The target is a J domain-containing protein from Gammaproteobacteria.

Target sequence: MEKFSWLLMDSDKLEESFQELRILVPKELGLEGLLTIDRKEDLLKVIDSYRKSVEFYSKDKYFISEKRKLAFLLKKHEKGVFDKELGITKKHYIDKVAAKEWKAKLAKEFHPDKNQGDTSLDYDEITSYINKIYNRMVGKA

Starting nanobody, numbered sequentially along the chain: QVQLVESGGGLVQAGGSLRLSCAASGFTFSGIFMAWYRQAPGKEREWVAAIFVVLDSTKYADSVKGRFTISRDNAKNTVYLQMNSLKPEDTAVYYCYVLSASRYWGQGTQVTVSA

Here is the predicted structure of the unmutated complex.
């Protein structure tokens, strides 16, 4: 299971994956050994609280639109987390042409020049995350 | 932006008490997890007490159970650590920690317990 993938799961998926997530969620939050999740209701409370925290601090309502969902995923990307949701495959890590095409696609959508009237997102920050992910794909770290 | 400011540390005799406070400042925040950690000279930082906000539960390291109590005041965005029956081995810098969308640490407050 990809890191932080549980942020995007619906309730049915969360319940189906409970036995895995009760261990994984505390670990990915950095609370392994401290947070114990014994009940499905408790798992949902923790996940919902973290979702609300992300929405509050970003000033954006992630998951209102695909663009805002992509902005959240770009910000939280780490070691392949959310690759599938960002349109990233193993090919992007070995084929520099594919990586460059991915970067160009995302950069076109989030370019500050094309989004000058939208102050709800920080497009310079989002662009920096796109570049950071691209650099990891091509080994520039 | 969130800032955490600890207070209430100082010098105290063994058997004494101190109350640490951690005030969160900045615009409204919500935390999943609030905790006190401590670091003694030459040792790694260790957790001491924790509150799991949405689970309405607390947890304590074995070394402080029965002596320390973590609490919070939701209206003030403040977490407290009441430390009773202090021992010289409780001497450390105490750090407030908040997990929300990001991880936040306070600057630390020195607690020194003399024999």
């Amino acid at each position: 299971m990809e890191k932080f993938s549980w942020l995007l799961m619906d309730s049915d998926k969360l319940e189906e994956s409970f036995q895995e997530l009760r261990i994984l969620v505390p670990k990915e939050l950095g609370l392994e050994g401290l947070l114990t999740i014994d009940r499905k209701e408790d798992l949902l409370k923790v996940i919902d609280s973290y979702r609300k925290s992300v929405e509050f601090y970003s000033k954006d309502k992630y998951f209102i639109s695909e663009k805002r969902k992509l902005a959240f995923l770009l910000k939280k990307h780490e070691k392949g987390v959310f690759d599938k949701e960002l349109g990233i495959t193993k090919k992007h890590y070995i084929d520099k042409v594919a990586a460059k095409e991915w970067k160009a696609k995302l950069a076109k959508e989030f370019h500050p020049d094309k989004n000058q009237g939208d102050t709800s997102l920080d497009y310079d920050e989002i662009t920096s995350y796109i570049n950071k992910i691209y650099n990891r794909m091509v080994g520039k770290a | 932006q969130v800032q955490l400011v600890e207070s209430g540390g100082g010098l105290v005799q063994a058997g004494g008490s101190l109350r640490l406070s951690c005030a969160a400042s900045g615009f409204t925040f919500s935390g999943i997890f609030m905790a006190w950690y401590r670091q003694a000279p030459g040792k790694e930082r260790e957790w001491v007490a924790a509150i799991f906000v949405v689970l309405d539960s607390t947890k304590y390291a074995d070394s402080v159970k029965g002596r320390f109590t973590i609490s919070r005041d939701n209206a003030k965005n403040t977490v407290y650590l009441q430390m009773n029956s202090l021992k010289p081995e409780d001497t450390a810098v105490y750090y407030c920690y908040v997990l929300s969308a990001s991880r936040y640490w306070g600057q630390g407050t020195q607690v020194t317990v003399s024999a």

All structures and binding effects described here are computed rather than measured.

The first variant is F29L+V54L. Binder Phe29 has no steady target contact, while Val54 in CDR2 rests against target Lys45, Val46 and Ser49. Predicted affinity sinks below that of the starting design, which remains the template. No reliable binding pose emerges. Leucine may be too large for the helix surface facing position 54, though Phe29 could also matter to the shape of CDR1.

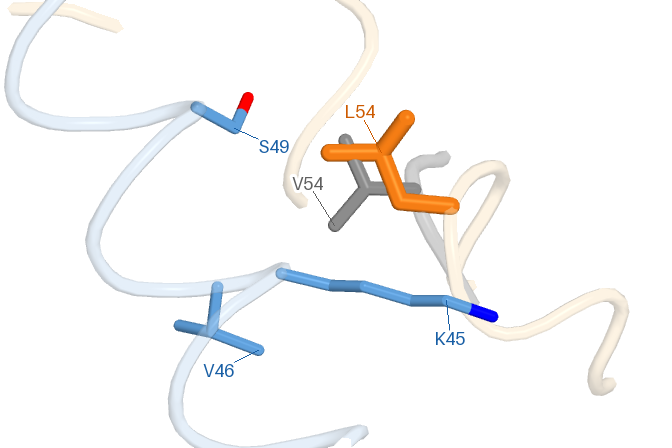
V54L beside target Lys45, Val46 and Ser49, with the old side chain gray, the new one orange and target residues blue. Each close-up shows one of several predicted models, with close polar atoms joined by dashes; only those that persist from model to model count as bonds in the text.

T28I replaces a CDR1 threonine that lies against target Phe56. The binder is predicted to engage the target more tightly, and it becomes the template. Ile28 only grazes Phe56, and binder Lys59 loses its hydrogen bond to the backbone of target Gly33, so the contacts do not explain the gain.

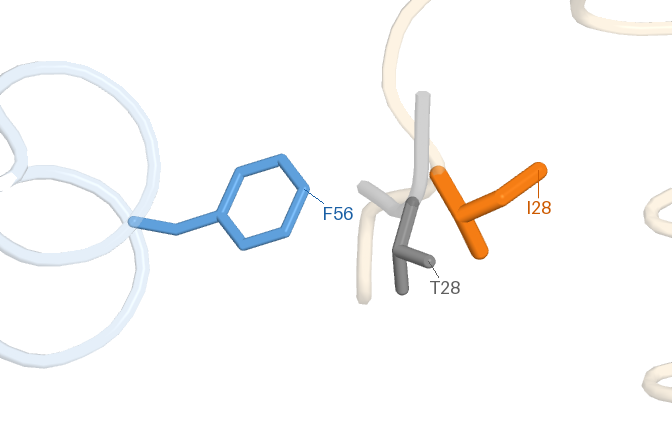
T28I beside target Phe56.

S30T+S100R changes two serines: Ser30 brushes target Ser49, and Ser100 in CDR3 brushes target Tyr50, Ser53 and Tyr57. In silico, affinity declines relative to the template. Thr30 keeps its light contact, but the pose shifts, and both Arg100 and binder Val2 lose touch with Tyr57, although the Lys59 hydrogen bond returns. The long, charged arginine may fit poorly against this helix.

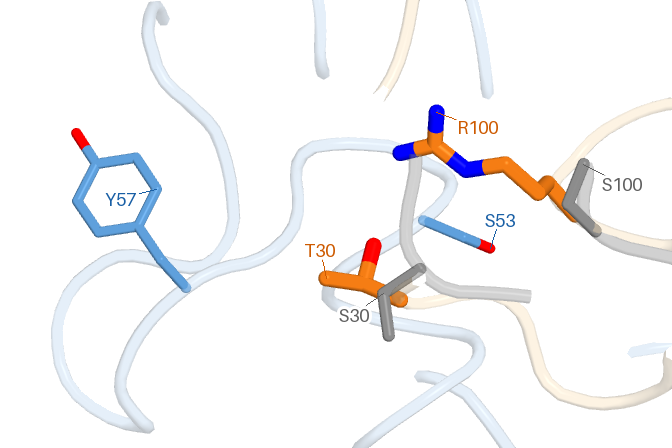
S30T+S100R with target Ser53 and Tyr57.

F33V+V54P alters Phe33, which contacts target loop residues Leu31 and Leu34, and Val54, which contacts target Lys45, Val46 and Ser49. The pair appears beneficial to modelled binding and is carried forward. Val33 retains only Leu31, while Pro54 keeps all three partners. The backbone of binder Gly31 gains a hydrogen bond to target Ser49, whereas binder Ala101 loses one to target Ser53 and binder Val2 leaves target Tyr57. Proline may stiffen CDR2 and the smaller valine may let the binder settle differently, but their contributions cannot be separated.

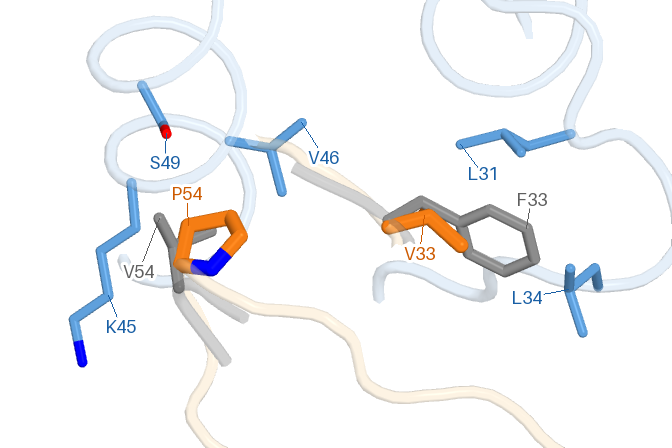
F33V+V54P with target Leu31, Leu34, Lys45, Val46 and Ser49.

R103F replaces a CDR3 arginine that hydrogen-bonds to the backbone of target Leu29. The variant is expected to associate about as readily as the template and is not adopted. Phe103 makes no steady contact, which suggests that the arginine's bond contributes little.

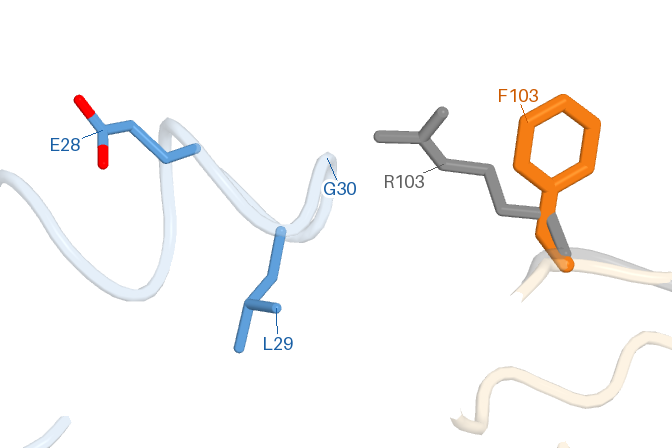
R103F near target Glu28, Leu29 and Gly30.

In I32L+K59N, the original Ile32 sits against target Ser49 and Tyr50, and Lys59 hydrogen-bonds to the backbone of target Leu34. The prediction is a far worse binder, with no dependable pose. Asparagine may be too short to reach the target loop as lysine does, although the leucine's part is not isolated here.

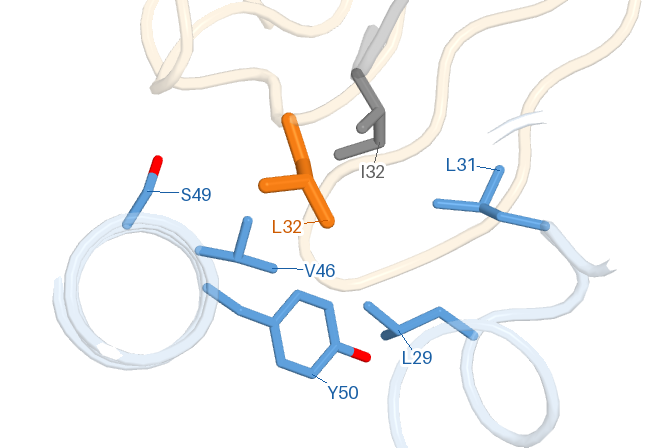
I32L among target Leu29, Leu31, Val46, Ser49 and Tyr50.

I28V+P54W changes Ile28, now grazing target Tyr57, and Pro54, seated on target Lys45, Val46 and Ser49. Predicted affinity falls far below the template's. Trp54 keeps those partners and adds target Leu35, but the pose shifts. New hydrogen bonds form elsewhere, while binder Phe27 and Phe29 leave target Phe56 and binder Gly31 loses its bond to Ser49. The bulky indole plausibly levers CDR1 off the helix.

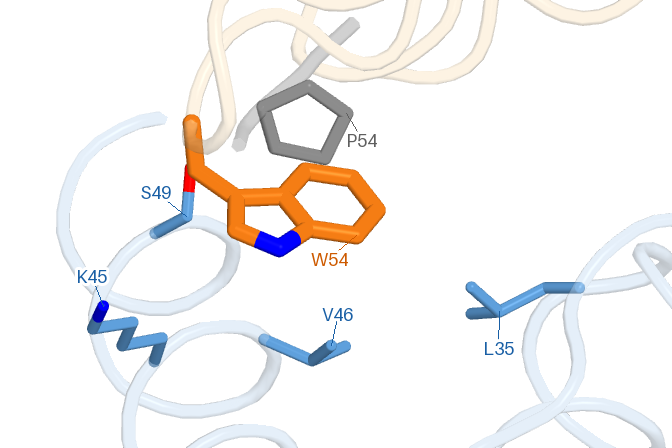
P54W with target Leu35, Lys45, Val46 and Ser49.

A101Y+Y104S lies in CDR3, where Ala101 contacts target Ser53, Val54 and Tyr57, and Tyr104 skims Tyr57. The binder is modelled to engage about as tightly as the template, which is retained. Tyr101 keeps the same partners and forms a backbone hydrogen bond to target Tyr50, while Ser104 has no steady contact. Position 101 seems to have room for a ring, though a gain and a loss could be cancelling.

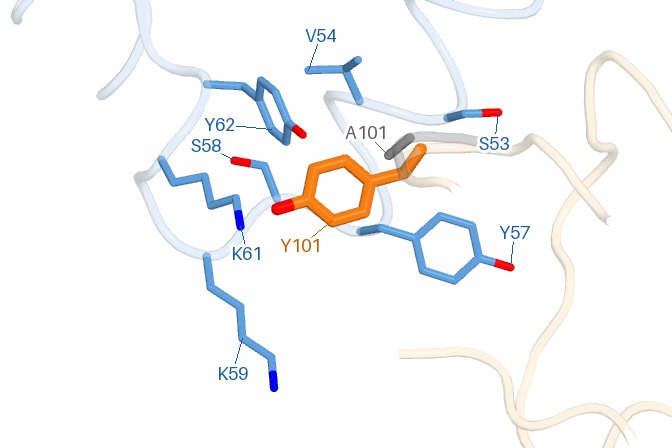
A101Y with target Ser53, Val54, Tyr57 and nearby residues.

I28S+L55N makes two positions polar: Ile28, lightly touching target Tyr57, and Leu55 in CDR2, lying against target Asp42, Lys45 and Val46. Computed affinity declines sharply, and the binder cannot be placed with confidence. Leu55 probably covers Val46 and the aliphatic stem of Lys45 in a way asparagine cannot, although Ser28 may share the cost.

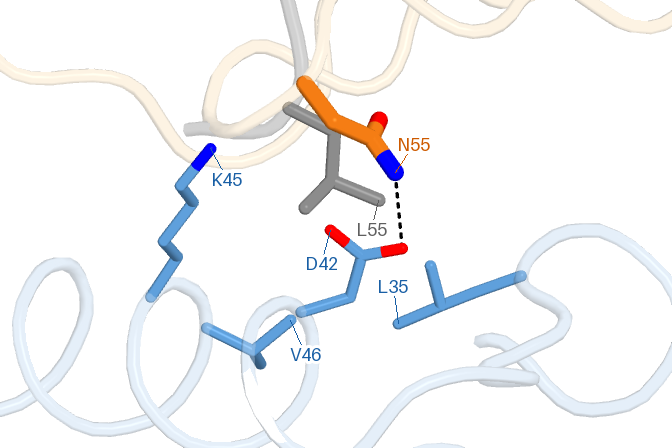
L55N with target Leu35, Asp42, Lys45 and Val46.

S30Y+G31L enlarges two CDR1 residues. Ser30 lightly touches target Ser49 and Ser53, and the Gly31 backbone hydrogen-bonds to Ser49. The pair is predicted to benefit binding and enters the template. Tyr30 lies against target Lys52, Ser53 and Phe56, whereas binder Leu31 has no steady contact. Binder Lys59 now leans on target Leu34 and Ala101 regains its bond to Ser53, while binder Phe27 and Pro54 lose target Phe56 and Val46, respectively. The tyrosine ring, meeting a phenyl ring and a lysine stem, is a plausible source of the gain, but the two changes arrive together.

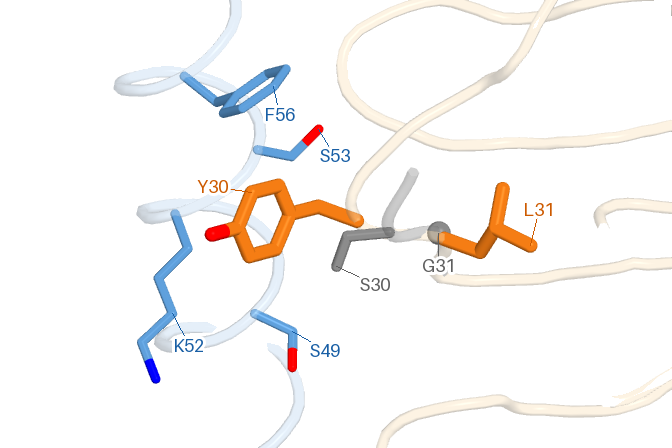
S30Y+G31L with target Ser49, Lys52, Ser53 and Phe56, the old binder laid onto the new pose.

Y30S+P54V restores two starting residues, replacing Tyr30, on target Lys52, Ser53 and Phe56, and Pro54, on target Lys45 and Ser49. The variant is expected to associate less readily than the template. Ser30 hydrogen-bonds to Ser49 and still touches Lys52 and Ser53, but not Phe56. Binder Val54 recovers target Val46, and binder Ile32 loses Ser49. The added polar bonds seem not to offset the loss of the aromatic ring, the proline's rigidity, or both.

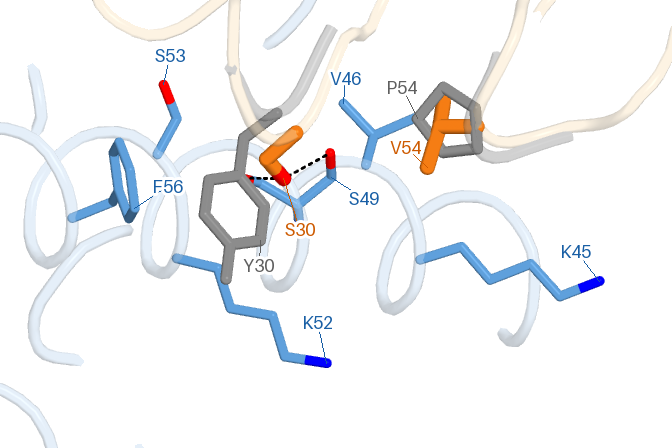
Y30S+P54V with target Lys45, Val46, Ser49, Lys52, Ser53 and Phe56.

Y30S+F52N removes the same tyrosine along with Phe52 in CDR2, which contacts target Leu34 and Leu35. The prediction is a worse binder. Ser30 again bonds to target Ser49 and misses Phe56. Asn52 keeps Leu35 and hydrogen-bonds to the Leu34 backbone, while binder Lys59 loses its bond there. Reduced nonpolar coverage at either site could account for the decline.

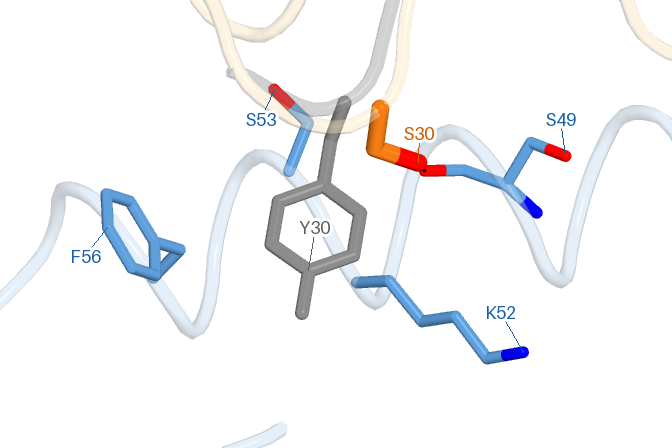
Y30S with target Ser49, Lys52, Ser53 and Phe56.

F27L+L99W changes Phe27 in CDR1, which skims target Tyr57, and Leu99 in CDR3, which rests on target Leu31. Predicted affinity drops far below the template's, and no reliable pose is found. Tryptophan may overfill the space beside the target loop, or Phe27 may be needed to support CDR1.

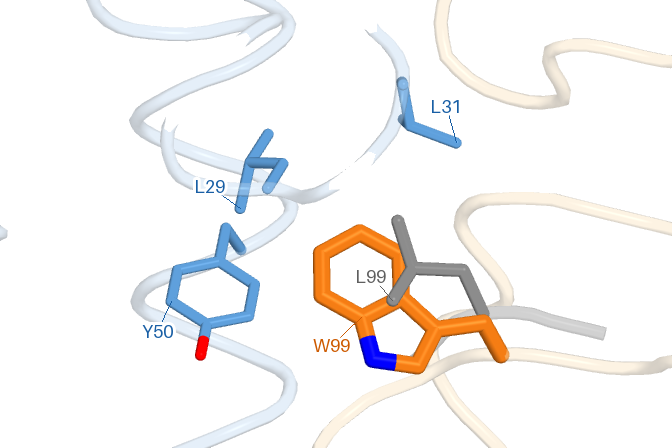
L99W with target Leu29, Leu31 and Tyr50.

I32L, now made alone, replaces the isoleucine against target Ser49 and Tyr50. The binder is predicted to engage about as tightly as the template, which keeps Ile32. Leu32 has the same partners, and binder Arg103 gains a bond to the backbone of target Leu29. Either isomer seems to fit, which points toward K59N in the earlier I32L+K59N result, although the template has since changed.

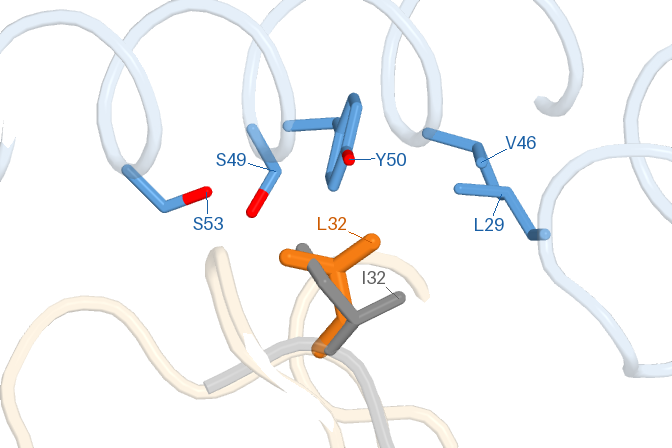
I32L with target Leu29, Val46, Ser49, Tyr50 and Ser53.

Y30N+K59G replaces Tyr30, on target Lys52, Ser53 and Phe56, and Lys59, which both leans on target Leu34 and bonds to its backbone. In silico, affinity declines. Asn30 forms hydrogen bonds to target Ser49 and Ser53, Gly59 has no steady contact, and binder Ala101 loses its bond to Ser53. Polar bonds again seem a poor substitute for the ring, though losing the lysine may matter as much.

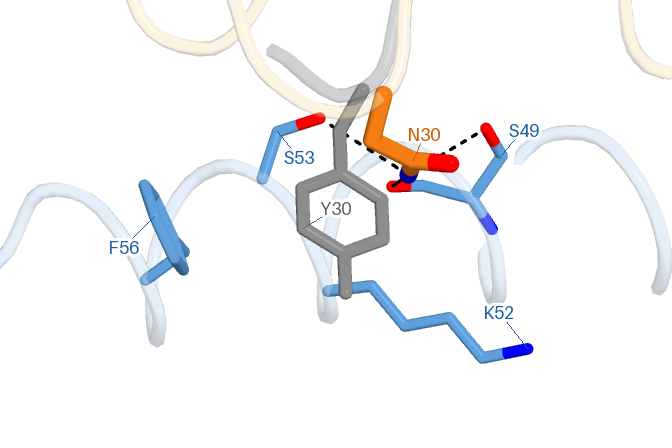
Y30N with target Ser49, Lys52, Ser53 and Phe56.

Y97N+S100G alters two CDR3 residues with only light contacts, Tyr97 to target Leu29 and Leu31, and Ser100 to target Tyr50, Ser53 and Tyr57. The pair appears strongly detrimental to modelled binding, leaving no dependable pose. Such faint contacts hardly explain the loss; removing a ring and adding a flexible glycine may disturb the shape of CDR3.

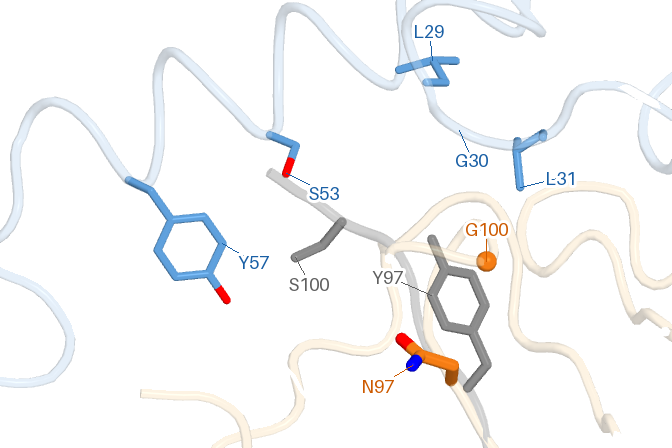
Y97N+S100G laid onto the earlier design's pose, with target Leu29, Gly30, Leu31, Ser53 and Tyr57.

P54H+Y97L replaces Pro54, against target Lys45 and Ser49, and Tyr97, grazing target Leu29 and Leu31. The variant is expected to associate far less readily than the template. His54 retains only Ser49, and Leu97 only a light touch on Leu31. The result fits both a size limit at position 54 and a structural role for Tyr97, without distinguishing them.

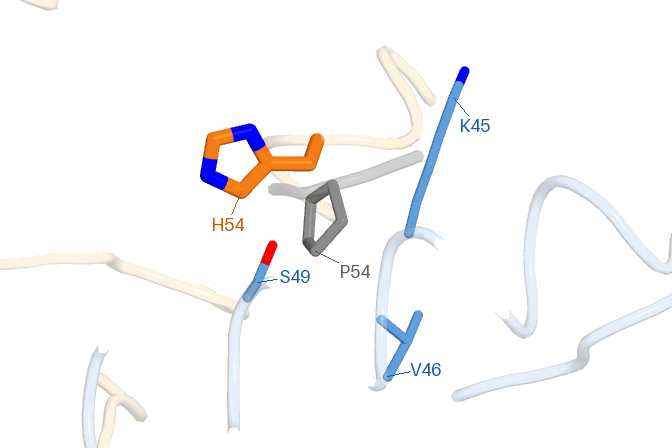
P54H with target Lys45, Val46 and Ser49.

The best design carries T28I+S30Y+G31L+F33V+V54P. It is predicted to bind far better than the starting nanobody, with a confidently modelled interface.

Final sequence: QVQLVESGGGLVQAGGSLRLSCAASGFIFYLIVMAWYRQAPGKEREWVAAIFVPLDSTKYADSVKGRFTISRDNAKNTVYLQMNSLKPEDTAVYYCYVLSASRYWGQGTQVTVSA

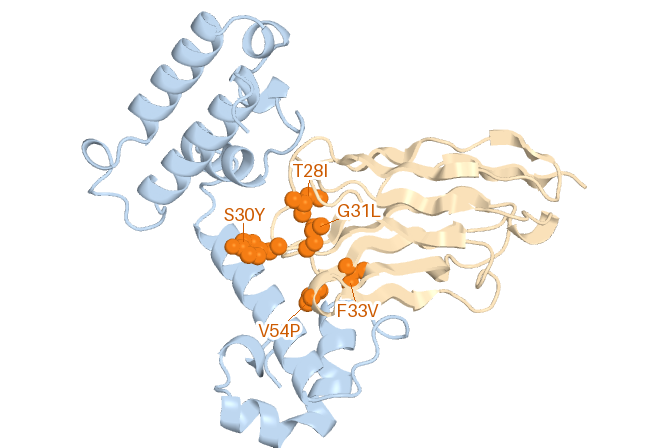
The final complex, with the target pale blue, the binder pale orange and side chains that differ from the start as orange spheres.

The predictions favor largely nonpolar coverage of two target features, the helix from Asp42 to Tyr57 and the loop bearing Leu31, Leu34 and Leu35. Along the helix, they favor a hydrophobic binder residue at 55 against target Lys45 and Val46, a compact one such as proline at 54, isoleucine or leucine at 32 against target Tyr50, and an aromatic ring at 30 reaching target Phe56. Binder Phe29 and Ala101 cover the end near target Tyr57. On the loop, binder Val33 and Leu99 meet target Leu31, while binder Trp47, Ala50 and Phe52 surround target Leu34 and the long Lys59 side chain bonds to its backbone. Binder positions 101, 103 and 104 appear more tolerant.

The predictions disfavor larger side chains at binder positions 54, 99 and 100, small polar replacements at 30, 52 and 55, shortening Lys59, and replacing Tyr97. These cautions come from paired changes, so each is an inference. Across the variants, added hydrogen bonds do not reliably improve predicted binding, particularly when they come at the expense of nonpolar packing.